Side-chain replacements in an antibody Fv against a HicB-like antitoxin

Target, a HicB-like antitoxin domain-containing protein from Cyanobacteriota: MNYRYSLLIQWSEEDKLYLVTLPEFAQLAMQPCSYGHSYEEAIANAQEAIAGYLEYCQEEGLTPPSPSSVAA

Starting Fv: VH: EVQLVQSGAEVKKPGESLKISCKGSGYTNTYVEIGWVRQMPGKGLEWMGIIDIRNSDTRYSPSFQGQVTISADKSITTAYLQWSSLKASDTAMYYCARRRKYFPKLRKFLWGQGTLVTVSS VL: DIVMTQTPLSSPVTLGQPASISCRSSQSLYSLIFKNSLSWLQQRPGQPPRLLIYEASNRASGVPDRFSGSGAGTDFTLKISRVEAEDVGVYYCMQTFQLPFTFGGGTKVEIK

Structure prediction before any mutation:
């Protein structure tokens, strides 16, 4: 599934992990959403996290944040 | 609201096998982990292990490694705890607990109602 | 394994009075990603455990505001500001910092 949410990936020296945040989720105080030992792992885990959150929203009748767009 | 529903109470004899279940009620989300916890009569809580429902990745507490098998059927969002040969010392209440895998704020455990297992001659 | 030491073992309390329960871990439960991975559980007589507090200080949904958690690192406290009859039961701290997860020994809260 190709989601359109933004990903911010930052190295945490304290955790020795790449942490992933979703800027569109800033109002939810639910950051970071995932992590990984490499960029690839962090991105894959973020996609699973998004899939799980969308299922959670569907189950609970919640509206997820809208993805942001870059204007042309 | 999501509820965890465990299989009913069991009365068994030493040496018999047993498989108990834990199923999420009213949801289809498979991006979860299910843990199992033992509470011996009059005692505290003991962590037995945890399984990722989607890929069956399982982590046991050392004292339970090789003593029980934790498994899952992701098609029905169900985790299982099983013994090949029960002992009288397995008499206890067994709880399952579920958390979501990602988003740290969603990783809170939701607890099942418990399954009483009684093993006696 | 992370050892969780919980005190007191028993806390008899007069209705309407406060109760305080302490939990100490053998190592820090803090990380940047998960914060303080310490939960408080309530187990009423004959019932399953119920989540009260997560991340050391956040109340779970439906938990009355008379319950509060505090602390960081290795030292954590659960407080009940005014104990009610329905608060009778055993309280456990639980660390979810690393596997295997471990529990404190429990604190029995009862009305005297």
């Amino acid at each position: 599934m190709n989601y359109r949410y933004s990903l911010l990936i930052q190295w945490s020296e304290e955790d020795k992990l790449y942490l992933v945040t979703l800027p569109e989720f800033a109002q939810l105080a639910m950051q970071p959403c995932s992590y990984g030992h490499s960029y690839e792992e962090a991105i894959a885990n973020a996609q699973e996290a998004i899939a799980g959150y969308l299922e959670y929203c569907q189950e609970e009748g919640l509206t997820p944040p809208s993805p942001s767009s870059v204007a042309a | 609201e999501v509820q965890l529903v465990q299989s009913g109470a069991e009365v068994k004899k030493p040496g018999e096998s047993l498989k108990i279940s834990c199923k999420g009620s009213g949801y289809t989300n498979t991006y979860v982990e299910i843990g199992w916890v033992r509470q011996m009569p009059g005692k505290g809580l003991e962590w037995m292990g945890i399984i990722d429902i989607r890929n069956s990745d399982t982590r046991y507490s050392p004292s339970f490694q090789g003593q029980v098998t934790i498994s899952a059927d992701k098609s029905i969002t169900t985790a299982y705890l099983q013994w090949s040969s029960l002992k009288a010392s397995d008499t206890a209440m067994y709880y399952c607990a579920r958390r979501r895998k990602y988003f740290p704020k969603l990783r809170k455990f939701l607890w099942g109602q418990g399954t009483l297992v009684t093993v006696s001659s | 394994d992370i050892v969780m030491t919980q005190t007191p073992l028993s806390s008899p309390v007069t209705l309407g009075q406060p109760a305080s329960i302490s939990c100490r871990s053998s190592q820090s439960l803090y990380s940047l990603i998960f914060k303080n991975s310490l939960s408080w559980l309530q187990q009423r007589p004959g019932q399953p455990p119920r989540l009260l507090i997560y991340e050391a200080s956040n109340r779970a949904s439906g938990v009355p505001d008379r319950f509060s958690g505090s602390g960081a690192g290795t030292d954590f406290t659960l407080k009940i500001s005014r104990v009610e009859a329905e608060d009778v039961g055993v309280y456990y701290c639980m660390q979810t910092f690393q596997l295997p997860f471990t529990f404190g020994g429990g604190t029995k809260v009862e009305i005297k």

The site spans a target helix bearing Glu48, Tyr53, Glu55 and Glu59, the strand around Cys33 and Tyr35, and loops containing Asp15 and Met30. HC and LC mark the antibody's heavy and light chains, each numbered sequentially, and unmarked residues belong to the target. All structures and binding effects are computed, with nothing measured experimentally. Each mutant is made from and compared with the current lead, initially the starting Fv.

What happens to binding with HC N29L/F103Y? It likely stays put, and the lead is unchanged. In CDR-H1, HC Leu29 rests against Glu55, which the asparagine only grazes. In CDR-H3, HC Tyr103 keeps most of the phenylalanine's packing but loses Leu22 and trades a backbone hydrogen bond with Cys33 for a bond to Ala49's backbone. The replacements could be neutral or could offset each other.

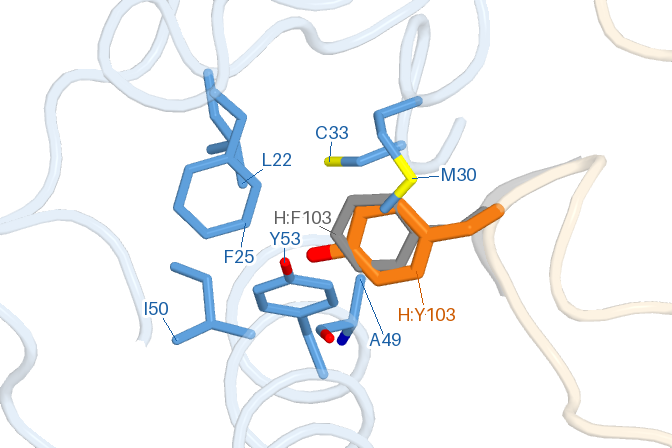
HC F103Y, old side chain gray and new orange, with target residues including Leu22, Cys33 and Ala49 in blue. In every panel, a dashed line is a polar contact in that particular model; only those that persist from model to model count as bonds in the text.

Does HC F103I favour or disfavour binding? It is predicted to disfavour it and is dropped. HC Phe103 nestles among Leu22, Phe25, Met30, Ala49 and Tyr53. A shorter, branched side chain may fill this hydrophobic pocket poorly, though the mutant cannot be placed reliably enough to tell.

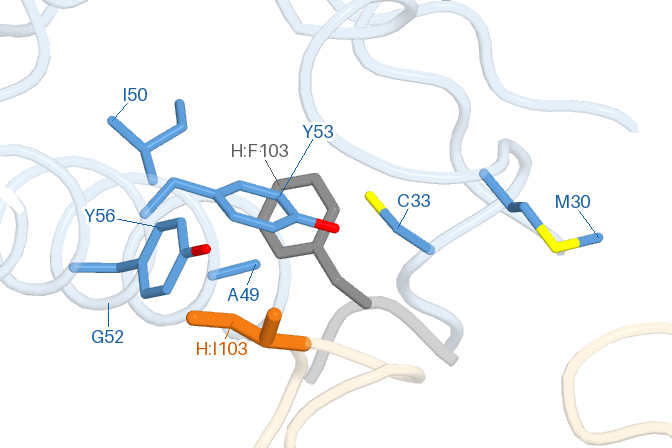
HC F103I with target Met30, Cys33, Ala49 and Tyr53.

How does predicted affinity change with HC N29G? It rises sharply, making this the current lead. HC Gly29 only brushes Glu55, but HC Tyr31 gains a backbone hydrogen bond to Glu55 and HC Arg98 a salt bridge with Glu59, while HC Tyr102 loses its hydrogen bond to Glu48. Glycine's backbone freedom may let the loops settle better against the helix.

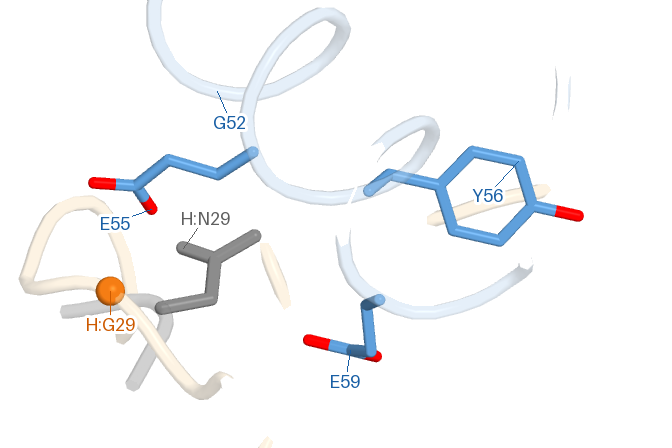
HC N29G with target Gly52, Glu55, Tyr56 and Glu59.

Does HC K105G/LC K35R make the antibody less sticky? No, it is predicted to become stickier, and both replacements are kept. In CDR-H3, HC Gly105 gives up the lysine's contact with Met30. In CDR-L1, LC Arg35 reaches Met30 and hydrogen-bonds to Gln31's backbone, where lysine makes no lasting contact. Arginine's longer reach may help, but neither replacement is tested alone.

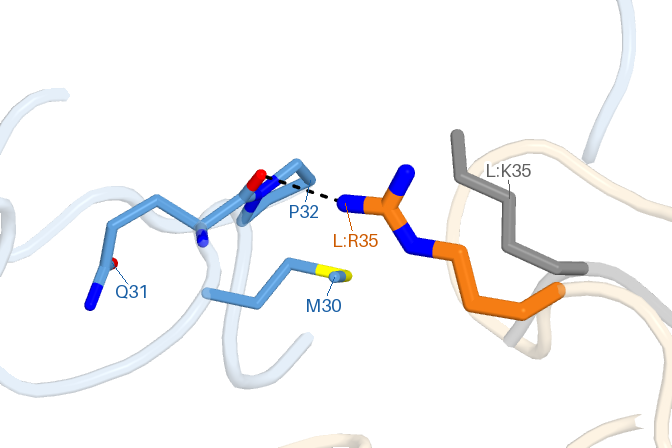
LC K35R with target Met30, Gln31 and Pro32.

What is the binding outcome of LC I33A? Modelled binding improves, and this becomes the current lead. The CDR-L1 isoleucine lies along Pro32 through Tyr35, whereas alanine sits against Asp15, keeping the backbone hydrogen bond to it. LC Phe34 gains contact with Leu17 and LC Glu55 with Met30, suggesting that less bulk lets the light chain seat better.

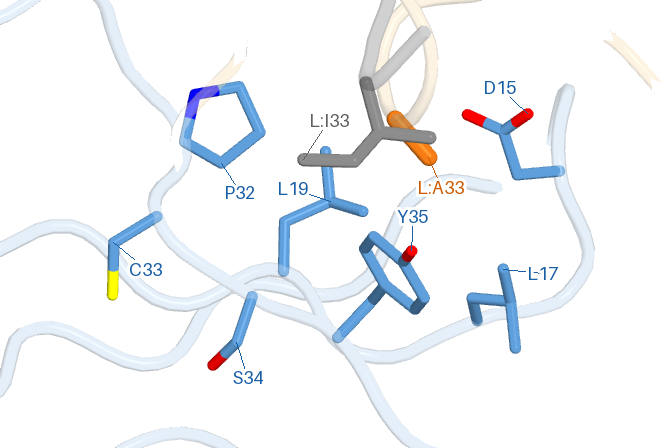
LC I33A with target Asp15, Leu17, Pro32 and Tyr35.

What happens to binding with LC A33N? It likely goes down steeply, so alanine stays. Asparagine retains the backbone bond to Asp15 but leans on Leu19 and Tyr35, while HC Tyr102 loses Tyr35 and HC Pro104 loses Gln31. A larger, polar group here may disturb the neighbouring CDR-H3.

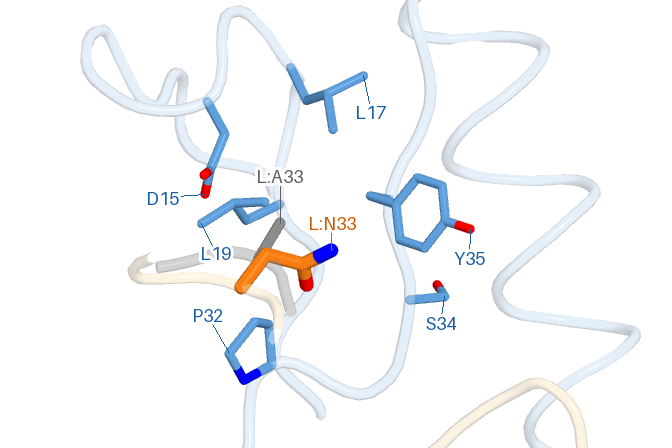
LC A33N with target Asp15, Leu19 and Tyr35.

Does HC R98Y favour or disfavour binding? It is predicted to disfavour it strongly and is set aside. HC Arg98, at the base of CDR-H3, forms a salt bridge with Glu59, while the uncharged tyrosine finds no stable partner. HC Tyr31 and HC Arg100 also lose hydrogen bonds to the helix, so the bridge probably steadies a wider network.

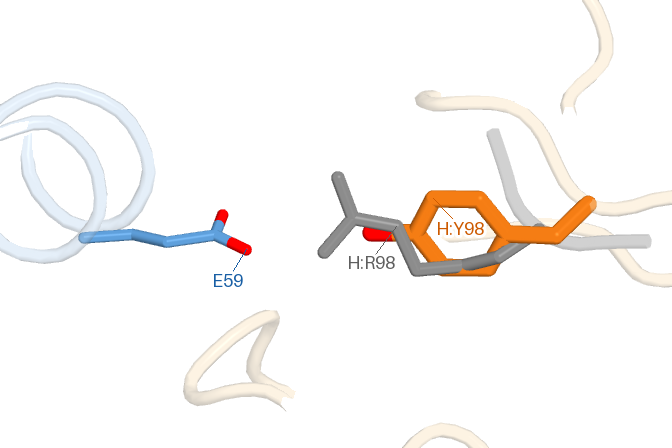
HC R98Y with target Glu59.

How does predicted affinity change with HC Y27K/LC Y30R? It falls, and the lead stands. In CDR-H1, HC Tyr27 lies against Glu59, which lysine hardly reaches. In CDR-L1, LC Arg30 turns a glancing contact with Glu14 into a salt bridge. Either replacement could be responsible, but adding positive charge near acidic residues evidently guarantees nothing.

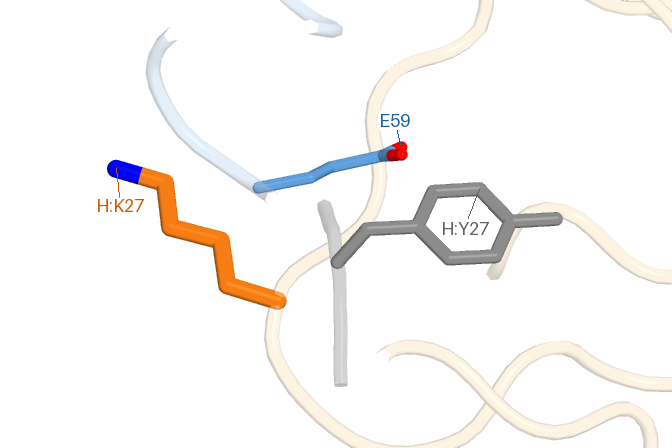
HC Y27K with target Glu59.

Does HC R54K make the antibody less sticky? No, it is expected to be about equally sticky, and the lead keeps arginine. The salt bridge from this CDR-H2 position to Glu48 disappears with lysine. It may be dispensable because HC Lys101 also pairs with Glu48.

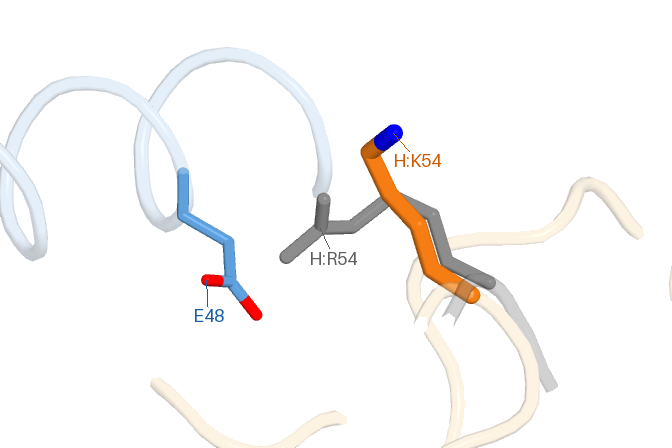
HC R54K with target Glu48.

What is the binding outcome of HC T30N/Y102I? Modelled binding is severely impaired, and neither replacement is kept. In CDR-H1, HC Asn30 hydrogen-bonds to Glu55, as the threonine's backbone does. HC Tyr102 spans strand and helix and hydrogen-bonds to Asn45, whereas isoleucine shifts to Gly52 and Tyr53, and HC Phe103 loses its backbone bond with Cys33. Losing the tyrosine seems the likelier cause, though it is not isolated.

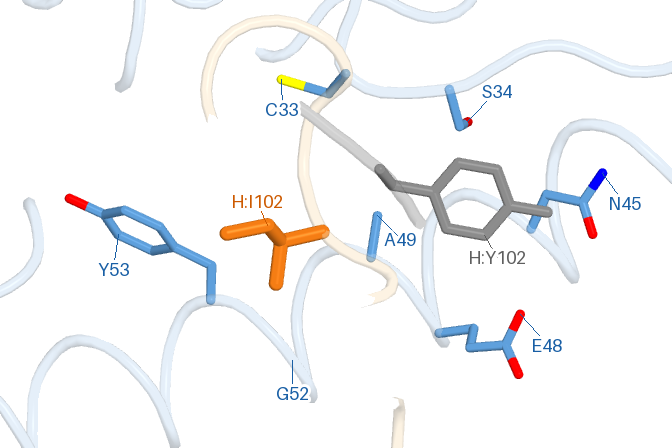
HC Y102I with target Ser34, Asn45, Glu48, Gly52 and Tyr53.

What happens to binding with HC K101L/LC A33N? It likely drops a long way, and the lead stands. Leucine cannot make the salt bridge from CDR-H3's HC Lys101 to Glu48, but no dependable model shows the new contacts. LC A33N is already very costly alone, so the lysine's importance remains uncertain.

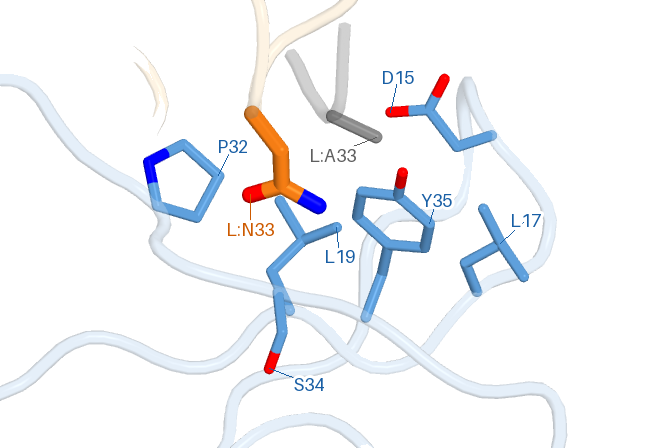
LC A33N, with the mutant laid onto the earlier design's pose, beside target Asp15, Leu19 and Tyr35.

Does LC F34S favour or disfavour binding? It is computed to disfavour it heavily, so phenylalanine stays. The CDR-L1 ring lies against Leu17 and Tyr35, while serine holds no steady contact. It is presumably too small and polar to cover this hydrophobic patch.

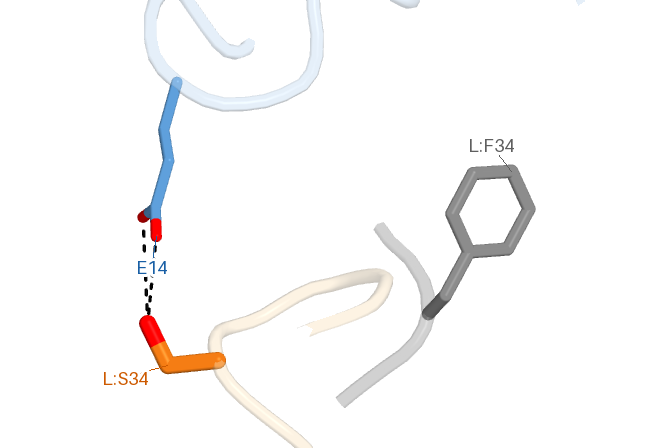
LC F34S, with the old binder laid onto the new pose, beside target Glu14.

How does predicted affinity change with HC G105F/LC S31N? It falls, and both are dropped. HC Phe105 presses on Met30, Tyr53 and Tyr56, where glycine merely skims Met30. In CDR-L1, LC Asn31 touches Asp15 without the serine's hydrogen bond, and LC Leu32 loses its backbone bond to Glu14. Crowding, lost hydrogen bonds or both may outweigh the added packing.

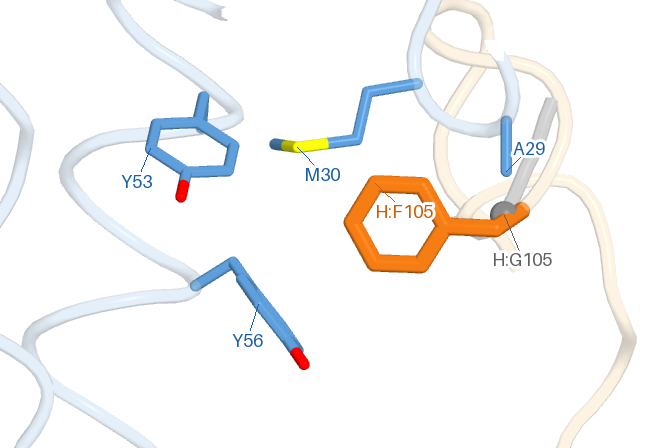
HC G105F with target Ala29, Met30, Tyr53 and Tyr56.

Does LC L32E make the antibody less sticky? No, predicted stickiness is about the same, and the lead keeps leucine. Glutamate preserves this CDR-L1 position's backbone bonds to Glu14 and Asp15 and adds a hydrogen bond to Ser12. Repulsion from those acidic neighbours may cancel the gain.

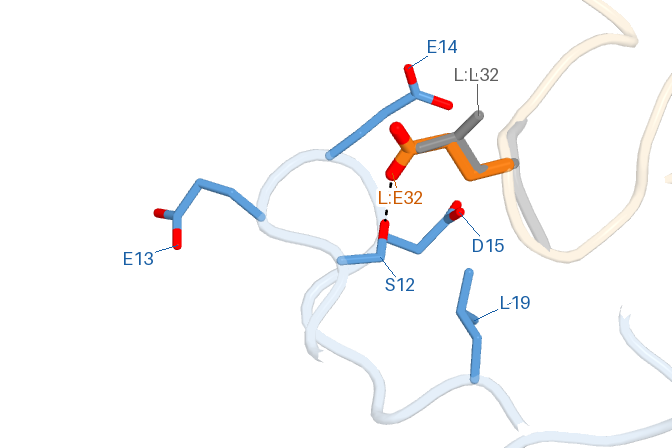
LC L32E with target Ser12, Glu14 and Asp15.

What is the binding outcome of HC R100P? Modelled binding is greatly impaired, so arginine stays. In CDR-H3, HC Arg100 forms salt bridges with Glu55 and Glu59, rests on Tyr56 and hydrogen-bonds to Gly52's backbone. Proline keeps none of this and may also distort the loop.

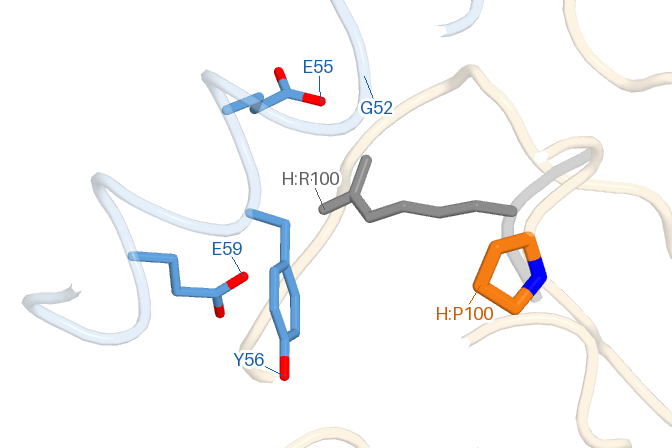
HC R100P with target Gly52, Glu55, Tyr56 and Glu59.

The best design overall carries HC N29G/K105G and LC I33A/K35R. It has a confidently modelled interface and is predicted to bind far better than the starting Fv.

Its sequence: VH: EVQLVQSGAEVKKPGESLKISCKGSGYTGTYVEIGWVRQMPGKGLEWMGIIDIRNSDTRYSPSFQGQVTISADKSITTAYLQWSSLKASDTAMYYCARRRKYFPGLRKFLWGQGTLVTVSS VL: DIVMTQTPLSSPVTLGQPASISCRSSQSLYSLAFRNSLSWLQQRPGQPPRLLIYEASNRASGVPDRFSGSGAGTDFTLKISRVEAEDVGVYYCMQTFQLPFTFGGGTKVEIK

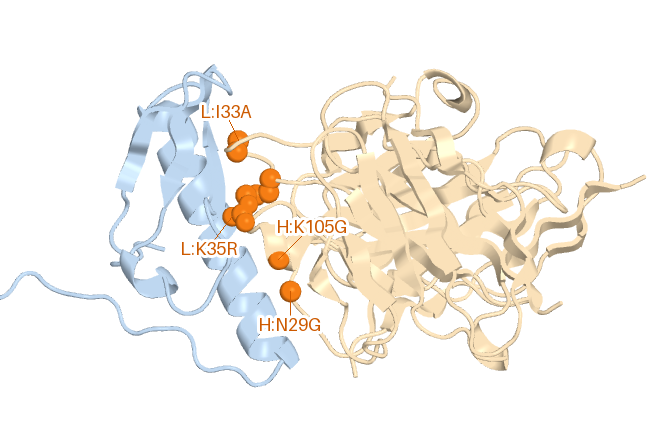
The final complex, target pale blue and antibody pale orange, with side chains that differ from the start as orange spheres.

What does this target want from a binder? The predictions favour arginines at HC 98 and HC 100, facing the acidic helix, and aromatic rings on the hydrophobic surfaces: HC Phe103 in the pocket, LC Phe34 over Leu17 and Tyr35, and probably HC Tyr102 between strand and helix. They also favour small residues, HC Gly29 and LC Ala33, that seem to let the loops settle, along with the pairing of HC Gly105 and LC Arg35.

The predictions tolerate lysine at HC 54 and glutamate at LC 32. They weigh against removing those CDR-H3 arginines, shrinking the key aromatics or enlarging LC Ala33, and an added contact does not by itself mean better predicted binding.